User: The target is the phosphopantetheine attachment protein from Bacillus thuringiensis, possibly one domain of it: MTLRNFIYEKFEIVESDEDFKNDVDLFNYGFIDSLGATVLNAFIEDTFSIEITTKDVMTFPLNTINEITEFISIKIGEKK
The starting design is a nanobody, numbered straight along the chain as shown: EVQLVESGGGLVQAGGSLRLSCVASGISIEGSFMAWYRQPPGNERDWVATIIDDTPVYADSVKGRFTVSRDNAKNTLYLQMNSLEPEDTATYYCWDNEDEIWGQGTLVTVSS

A model of the two together, with the target as the first chain:
């Protein structure tokens, strides 16, 4: 299951919704609320075998699919 | 057995182009989270580009110069590298999240 697919299925977003773009702020636009952020972070940690720390949240913008994908990619590269 | 095999590296002059390939066997790469990383000589591994579904995301240092793509029929991930700079010199690695595996790497050397 991809990150985009998880988000639109979990938060009941129509897959063809023109406003559901990879560069849209998921929280300001209203696709995801604060409780949804907790669910999303747990999915990310489990799916990609990474840890999201308080420092990470303070350092990286994690509001769009593109930002989240970049963060995941960086964390994967730091493993090993 | 699942394997990723990178190829296409070599010596190229600054301003030149190369296309790297990552051929997967034992798994299907369709729709997978796949990425390119690079390790410059004597330095840590850096993220280059990721593709998830059909959506690429790039590190700032390569935006506009590199293009990641996937050919599902050939089970191959590509990295098209244009306008190469000496700072792009590195061993390039392919990553697949499904099996959390790396390829063996392919060396790219960019001379000035």
The structures here, and every gain or loss in binding, come from computation and not from experiment. The first design carries Gly31Pro/Phe33Gln, both in CDR1. What do the old residues do, and what happens?

Advisor: The binder's Phe33 lies against the target's Phe48, Ile72 and Ile76, a greasy patch. Gly31 only grazes the target's Thr2. With both edits, the design is a poorer predicted binder than the start, so the start remains the current lead. Gln33 still reaches Phe48 but loses the two isoleucines, and Pro31 has no lasting contact. Elsewhere, the binder's Arg45 loses its hydrogen bonds to the backbone of the target's Gly77 and Lys79, and Thr55 loses one to Asn22. A likely reason is that a polar side chain suits this oily patch less well than an aromatic one, though the pair doesn't show how much Pro31 matters.

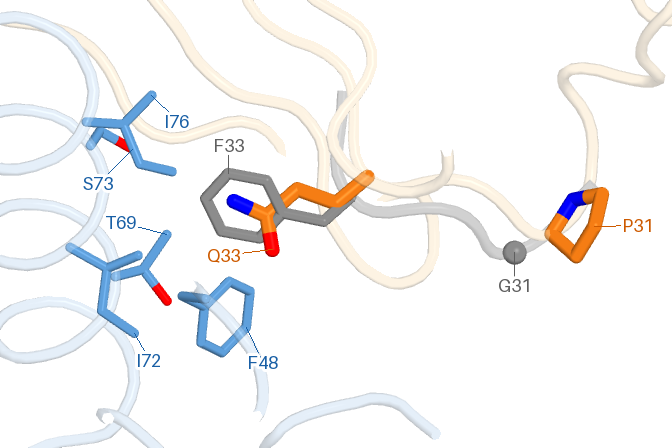
Gly31Pro/Phe33Gln, with the old side chains in gray, the new ones in orange and the target's Phe48, Thr69, Ile72, Ser73 and Ile76 in blue. Each close-up shows one of several predicted models, with close polar atoms joined by dashes; the text follows the consensus of the predictions, so the two can differ.

User: Next comes Glu98Lys/Asp99Ala in CDR3, made on the starting design. What do those two acids touch?

Advisor: Neither has a steady contact with the target. Even so, predicted binding is stronger with the two edits, and this design becomes the current lead, so Lys98 and Ala99 are carried forward. The new residues don't settle against the target either, so direct contacts can't explain the gain. The target carries many more acidic than basic residues, so a less negative binder may be repelled less at a distance. That is an inference, and the two edits can't be told apart.

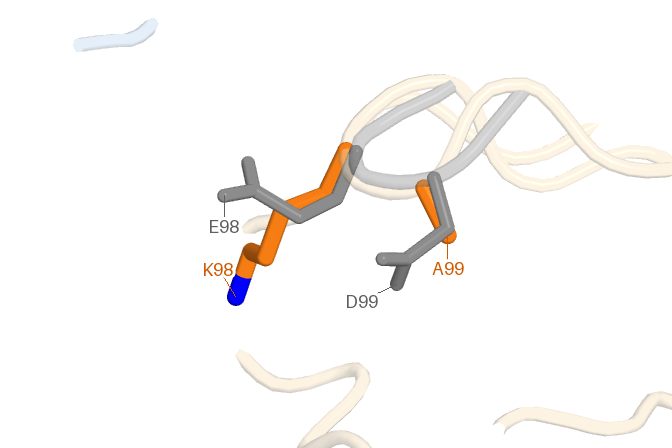
Glu98Lys/Asp99Ala in CDR3, with no target residue close enough to be drawn.

User: Back to CDR1, with Gly31Leu/Phe33Leu on the new lead. Leucine is greasy too, so does it serve?

Advisor: In the current lead, Phe33 covers the target's Phe48, Ile72, Ser73 and Ile76, while Gly31 still just brushes Thr2. The double edit is a poorer predicted binder, and the lead stands. Leu33 keeps only Phe48, and Leu31 makes no more of Thr2 than glycine did. Leucine is oily but smaller than phenylalanine and has no flat ring, which probably leaves part of the patch uncovered.

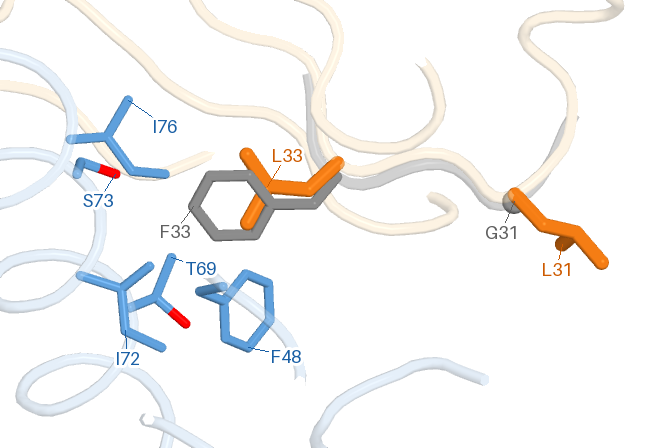
Gly31Leu/Phe33Leu beside the target's Phe48, Thr69, Ile72, Ser73 and Ile76.

User: Then what about keeping a ring there? The design is Phe33Tyr/Asn97Leu, which also changes CDR3.

Advisor: Phe33 has the four contacts just described. The binder's Asn97 lies against the target's Phe48, and its side chain hydrogen-bonds to the backbone of Thr47. Predicted binding is reduced with this pair, so neither edit is kept. Tyr33 holds on to Phe48 alone, and Leu97 also rests on Phe48 but has lost the bond to Thr47. The binder's Asp53 picks up a hydrogen bond to Thr2, which evidently doesn't make up the difference. Leucine's side chain can't hydrogen-bond, which probably costs something, but this design alone can't say whether position 33 or 97 does the harm.

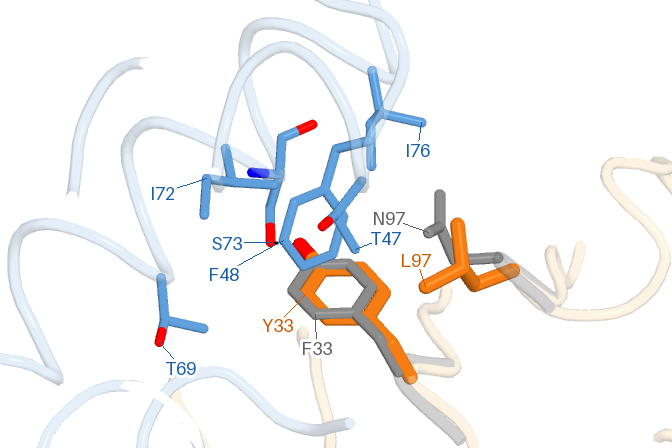
Phe33Tyr/Asn97Leu near the target's Thr47, Phe48, Thr69, Ile72, Ser73 and Ile76.

User: The next design is Gly31Glu/Trp95Phe, in CDR1 and CDR3. What does Trp95 contribute?

Advisor: Trp95 lies against the target's Ile76, and Gly31 has its usual faint touch on Thr2. Predicted binding is essentially unchanged, and the current lead keeps its place without these edits. Phe95 still covers Ile76, and Glu31 touches Thr2 as lightly as glycine did. One aromatic ring seems able to stand in for another against the isoleucine, unless a small effect at one position hides an opposite one at the other.

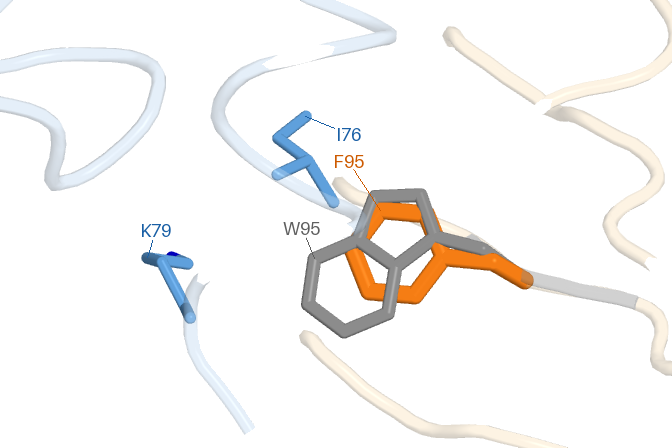
Trp95Phe, with the target's Ile76 and Lys79 drawn.

User: Now Phe33Leu by itself, so position 31 stays glycine. Does that settle anything?

Advisor: It isolates the swap at Phe33, the residue spread over the target's Phe48, Ile72, Ser73 and Ile76. On its own, the edit gives a poorer predicted binder, and Phe33 stays. Leu33 again reaches only Phe48. The binder's Tyr37 also loses its contact with Ile76, and Arg45 its hydrogen bonds to the backbone of Gly77 and Lys79. The smaller side chain probably can't cover the patch, and here no second edit shares the blame.

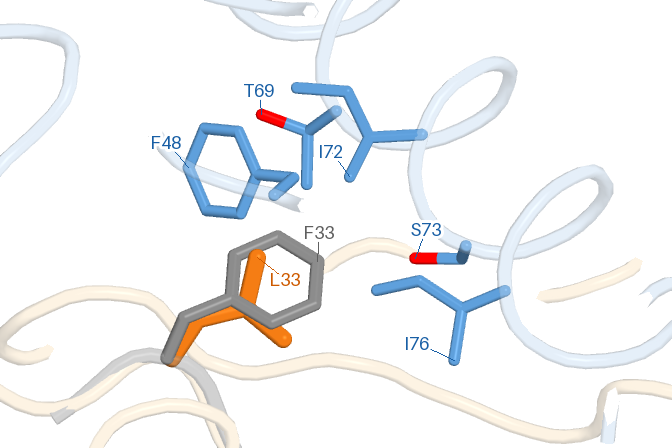
Phe33Leu against the target's Phe48, Thr69, Ile72, Ser73 and Ile76.

User: And Asn97Leu by itself, with Phe33 left in place?

Advisor: Asn97 has two roles in the lead: contact with the target's Phe48 and a side-chain hydrogen bond to the backbone of Thr47. With leucine there, predicted binding is weaker, and asparagine is retained. Leu97 keeps the Phe48 contact but not the bond. Arg45 also lets go of the Gly77 backbone, and the binder's Glu100 loses its hydrogen bond to Ser49. The simplest reading is that a purely oily side chain can't replace the polar half of asparagine's job.

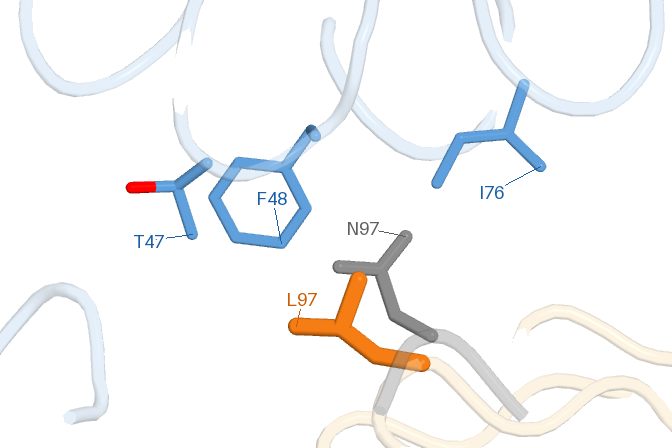
Asn97Leu beside the target's Thr47, Phe48 and Ile76.

User: Two CDR3 edits now, Trp95Met/Asn97Phe. One removes a ring and the other adds one.

Advisor: The residues being replaced are Trp95, which covers the target's Ile76, and Asn97, with its contact to Phe48 and its bond to the Thr47 backbone. This design is a much poorer predicted binder, and the lead is unchanged. The model doesn't settle on a trustworthy placement for it, so the new contacts can't be read. Losing the ring at 95 and the polar group at 97 may both hurt, but their shares can't be separated.

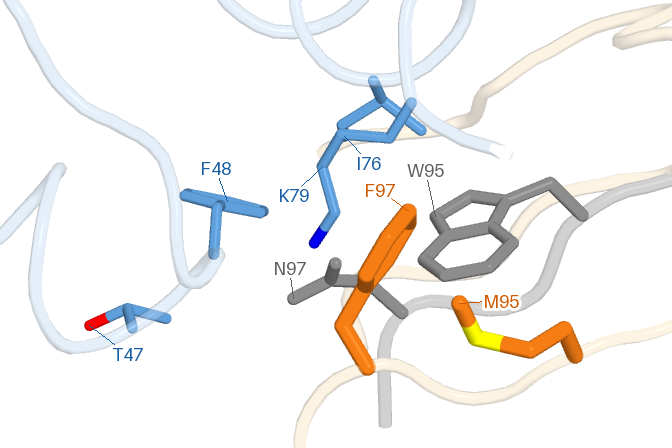
Trp95Met/Asn97Phe, with the target's Thr47, Phe48, Ile76 and Lys79 drawn.

User: The next design moves to CDR2 with Thr50Glu/Val57Thr. What sits there in the lead?

Advisor: Thr50 lies against the target's Thr69 and hydrogen-bonds to Ser73, while Val57 also rests on Thr69. Predicted binding is far weaker with the two edits, and both are dropped. Again there is no dependable placement from which to read contacts. One plausible cause is that Glu50 brings a negative charge, and more bulk, close to the target's own Glu70. Val57Thr may contribute as well.

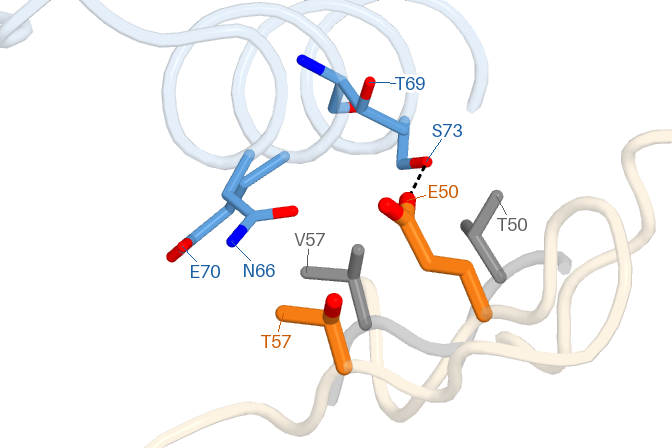
Thr50Glu/Val57Thr near the target's Asn66, Thr69, Glu70 and Ser73.

User: Phe33Val/Asp53Phe shrinks one side chain in CDR1 and puts a large ring in CDR2. How does that trade work out?

Advisor: Phe33 is the broad contact over Phe48, Ile72, Ser73 and Ile76, and the binder's Asp53 lies against the target's Thr2. The trade makes a much poorer predicted binder, so the current lead holds. No reliable placement emerges, which leaves the new contacts unknown. Valine is smaller still than leucine and has no ring, so poor cover of the oily patch is a fair guess, with the part played by Phe53 unresolved.

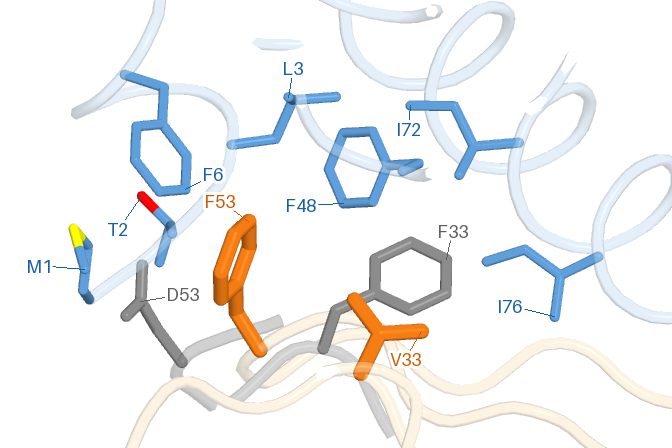
Phe33Val/Asp53Phe, with the target's Met1, Thr2, Leu3, Phe6, Phe48 and Ile72 among the residues drawn.

User: A single CDR2 edit follows: Thr55Val. Does that threonine matter?

Advisor: In the lead, Thr55 touches the target's Asn22 only lightly. Predicted binding is about the same after the edit, so the lead carries on with threonine. Val55 touches Asn22 just as lightly. The two side chains are close in size, and with so little contact at stake, swapping a hydroxyl for a methyl seems to matter little.

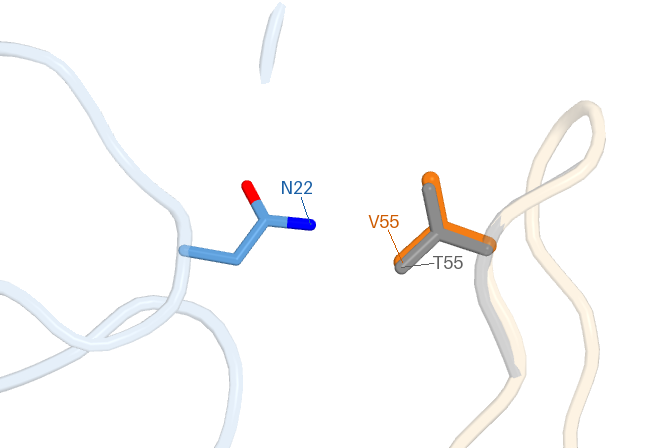
Thr55Val beside the target's Asn22.

User: Asn97Met returns to CDR3. Methionine is long and flexible, so can it do asparagine's work?

Advisor: That work is the contact with the target's Phe48 plus the hydrogen bond to the backbone of Thr47. The methionine design is a poorer predicted binder, and Asn97 remains. Met97 does lie against Phe48, but the bond to Thr47 is gone. As with leucine, oily contact alone doesn't seem to be enough here.

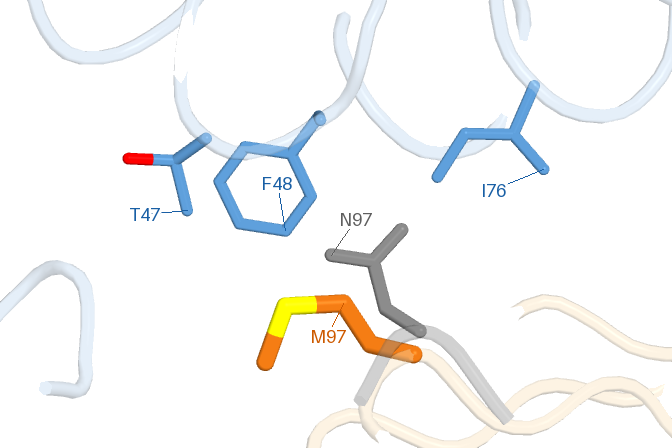
Asn97Met near the target's Thr47, Phe48 and Ile76.

User: Then Ile52Asp in CDR2, an oily residue exchanged for a charged one. What does Ile52 hold?

Advisor: Ile52 lies against the target's Thr2. Predicted binding is much stronger with aspartate, and this design becomes the current lead, carrying Asp52 along with Lys98 and Ala99. Asp52 keeps the contact with Thr2, and its side chain gains a hydrogen bond to the backbone of Leu3. A polar, charged side chain can make a bond that isoleucine can't, which probably explains much of the gain.

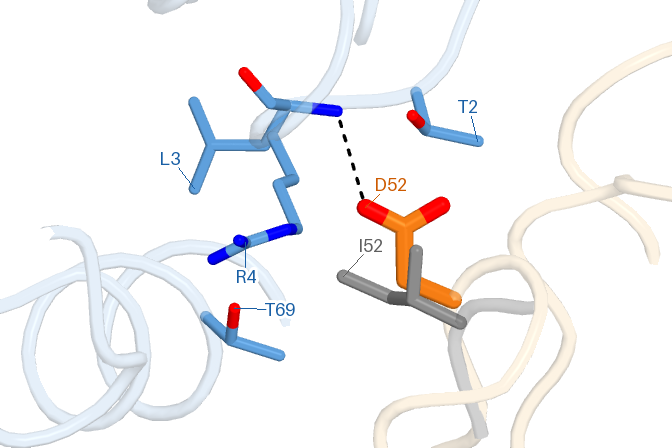
Ile52Asp, with the target's Thr2, Leu3, Arg4 and Thr69 drawn.

User: Asp52Asn tests that position again. It is nearly the same size but has no charge. Is the hydrogen bond what counts?

Advisor: Asp52 now touches Thr2 and bonds to the backbone of Leu3. With asparagine, predicted binding is reduced, and Asp52 stays. Asn52 has only faint contact with the target's Thr2, Leu3 and Thr69, and the steady bond is lost. Since the two side chains are so alike in size, the negative charge probably helps. The target's Arg4, next along the chain, is positive and might favor it, though no steady contact with Arg4 is seen.

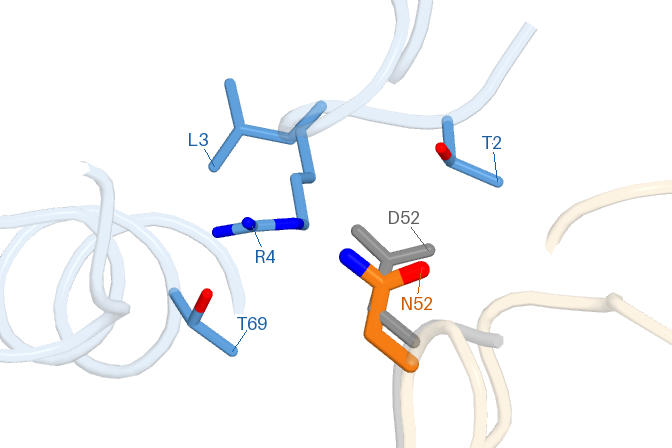
Asp52Asn near the target's Thr2, Leu3, Arg4 and Thr69.

User: Two neighbors in CDR2 change next: Asp53Gly/Pro56Leu. What do they do in the lead?

Advisor: Asp53 lies against the target's Thr2, and Pro56 has no steady contact. The pair is a better predicted binder and becomes the current lead, so Gly53 and Leu56 are carried forward. Gly53 hardly meets Thr2, and Leu56 only skims Asn66. The clearer gains are elsewhere: Phe33 now also touches Ser73, and Thr55 lies against Thr69. Removing one acid from the run at 52 to 54 may ease repulsion within the loop, but that is tentative, and the credit can't be divided between the edits.

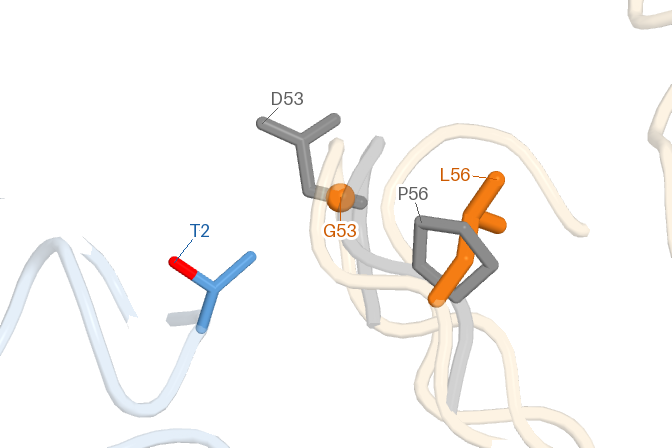
Asp53Gly/Pro56Leu, with the target's Thr2 drawn.

User: Gly53Phe/Val57Ser builds on that. Could a ring at 53 win back the contact with Thr2?

Advisor: Gly53 barely meets Thr2, while Val57 lies against the target's Asn66 and Thr69. Phe53 does win back the contact, yet the design as a whole is a poorer predicted binder, and the lead keeps Gly53 and Val57. Ser57 has only weak touches on Asn66, Thr69 and Glu70. Serine is smaller and less oily than valine, so thinner contact there is a likely part of the loss, but Phe53 could also be at fault.

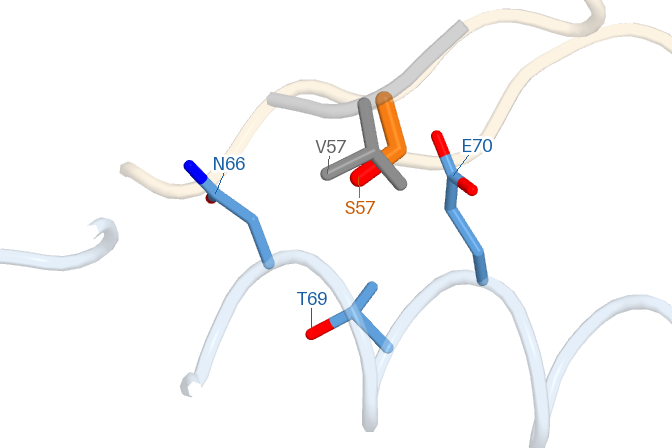
Val57Ser beside the target's Asn66, Thr69 and Glu70.

User: Asp52Gln/Asn97Asp changes both of the side chains that bond to the target's backbone. What follows?

Advisor: Asp52 holds Thr2 and the backbone of Leu3, and Asn97 holds Phe48 and the backbone of Thr47. Predicted binding is far weaker with both replaced, and the lead is unchanged. Gln52 keeps both of its predecessor's contacts. Asp97 stays on Phe48 but loses the bond to Thr47, and other contacts go too: Tyr37 and Trp102 both leave Ile76, and Glu100 loses its bond to Ser49. The loss of charge at 52 and the added charge at 97 may each be unwelcome, but the design doesn't separate them.

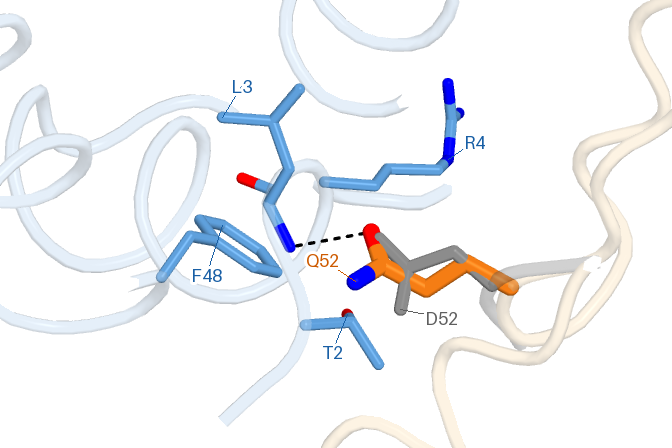
Asp52Gln, with the target's Thr2, Leu3, Arg4 and Phe48 drawn.

User: And Gly31Tyr/Asn97Tyr, a ring in CDR1 and another in CDR3?

Advisor: Gly31 grazes the target's Thr2, and Asn97 has its familiar pair of contacts with Phe48 and the Thr47 backbone. This design is a poorer predicted binder, and neither tyrosine is kept. Tyr31 adds nothing firm. Tyr97 lies against both Thr47 and Phe48, but without the hydrogen bond, and Phe33 shifts from Ser73 to Thr69. The larger ring probably can't sit where the compact asparagine does, though Tyr31 might also play a part.

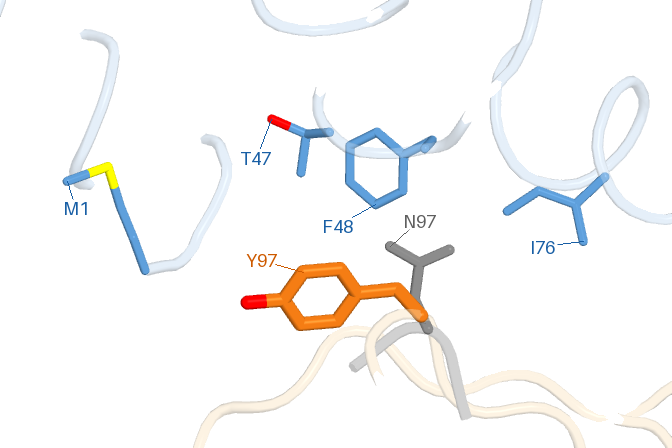
Asn97Tyr near the target's Met1, Thr47, Phe48 and Ile76.

User: Which design stands at the end, and what does this target want from a binder?

Advisor: The best is the design with Ile52Asp, Asp53Gly, Pro56Leu, Glu98Lys and Asp99Ala, a far better predicted binder than the start: EVQLVESGGGLVQAGGSLRLSCVASGISIEGSFMAWYRQPPGNERDWVATIDGDTLVYADSVKGRFTVSRDNAKNTLYLQMNSLEPEDTATYYCWDNKAEIWGQGTLVTVSS

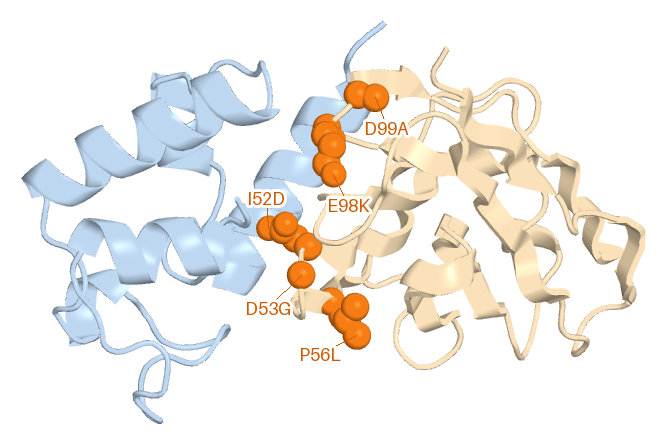
The whole final complex, with the target in pale blue, the binder in pale orange and the side chains that differ from the start as orange spheres.

The predictions favor a binder that does three things. First, it covers the target's oily patch of Phe48, Ile72 and Ile76 with aromatic rings. Phe33 is the center of this: leucine alone is worse, and glutamine, tyrosine and valine all appear in losing pairs. At 95, tryptophan or phenylalanine seems to serve, while methionine appears only in a design that fails badly.

Second, it offers compact polar side chains to the target's exposed backbone. Asn97 should stay, since leucine and methionine each weaken predicted binding alone, and phenylalanine, aspartate and tyrosine do no better in pairs. Position 52 wants aspartate: isoleucine and asparagine are both worse, and glutamine is tried only alongside a harmful-looking change at 97.

Third, it fits closely along Asn66, Thr69 and Ser73, with a small Thr50 and an oily Val57. Glutamate at 50 and serine or threonine at 57 are best avoided, though each is seen only in a pair. Tyr37, Arg45, Trp47, Glu100 and Trp102 also hold the target but are never varied, so keeping them is the cautious choice.

Positions 31 and 55 have little influence on their own evidence. Away from the contact surface, less negative charge at 98 and 99 is favored, as are Gly53 and Leu56 together, but which member of each pair matters remains open.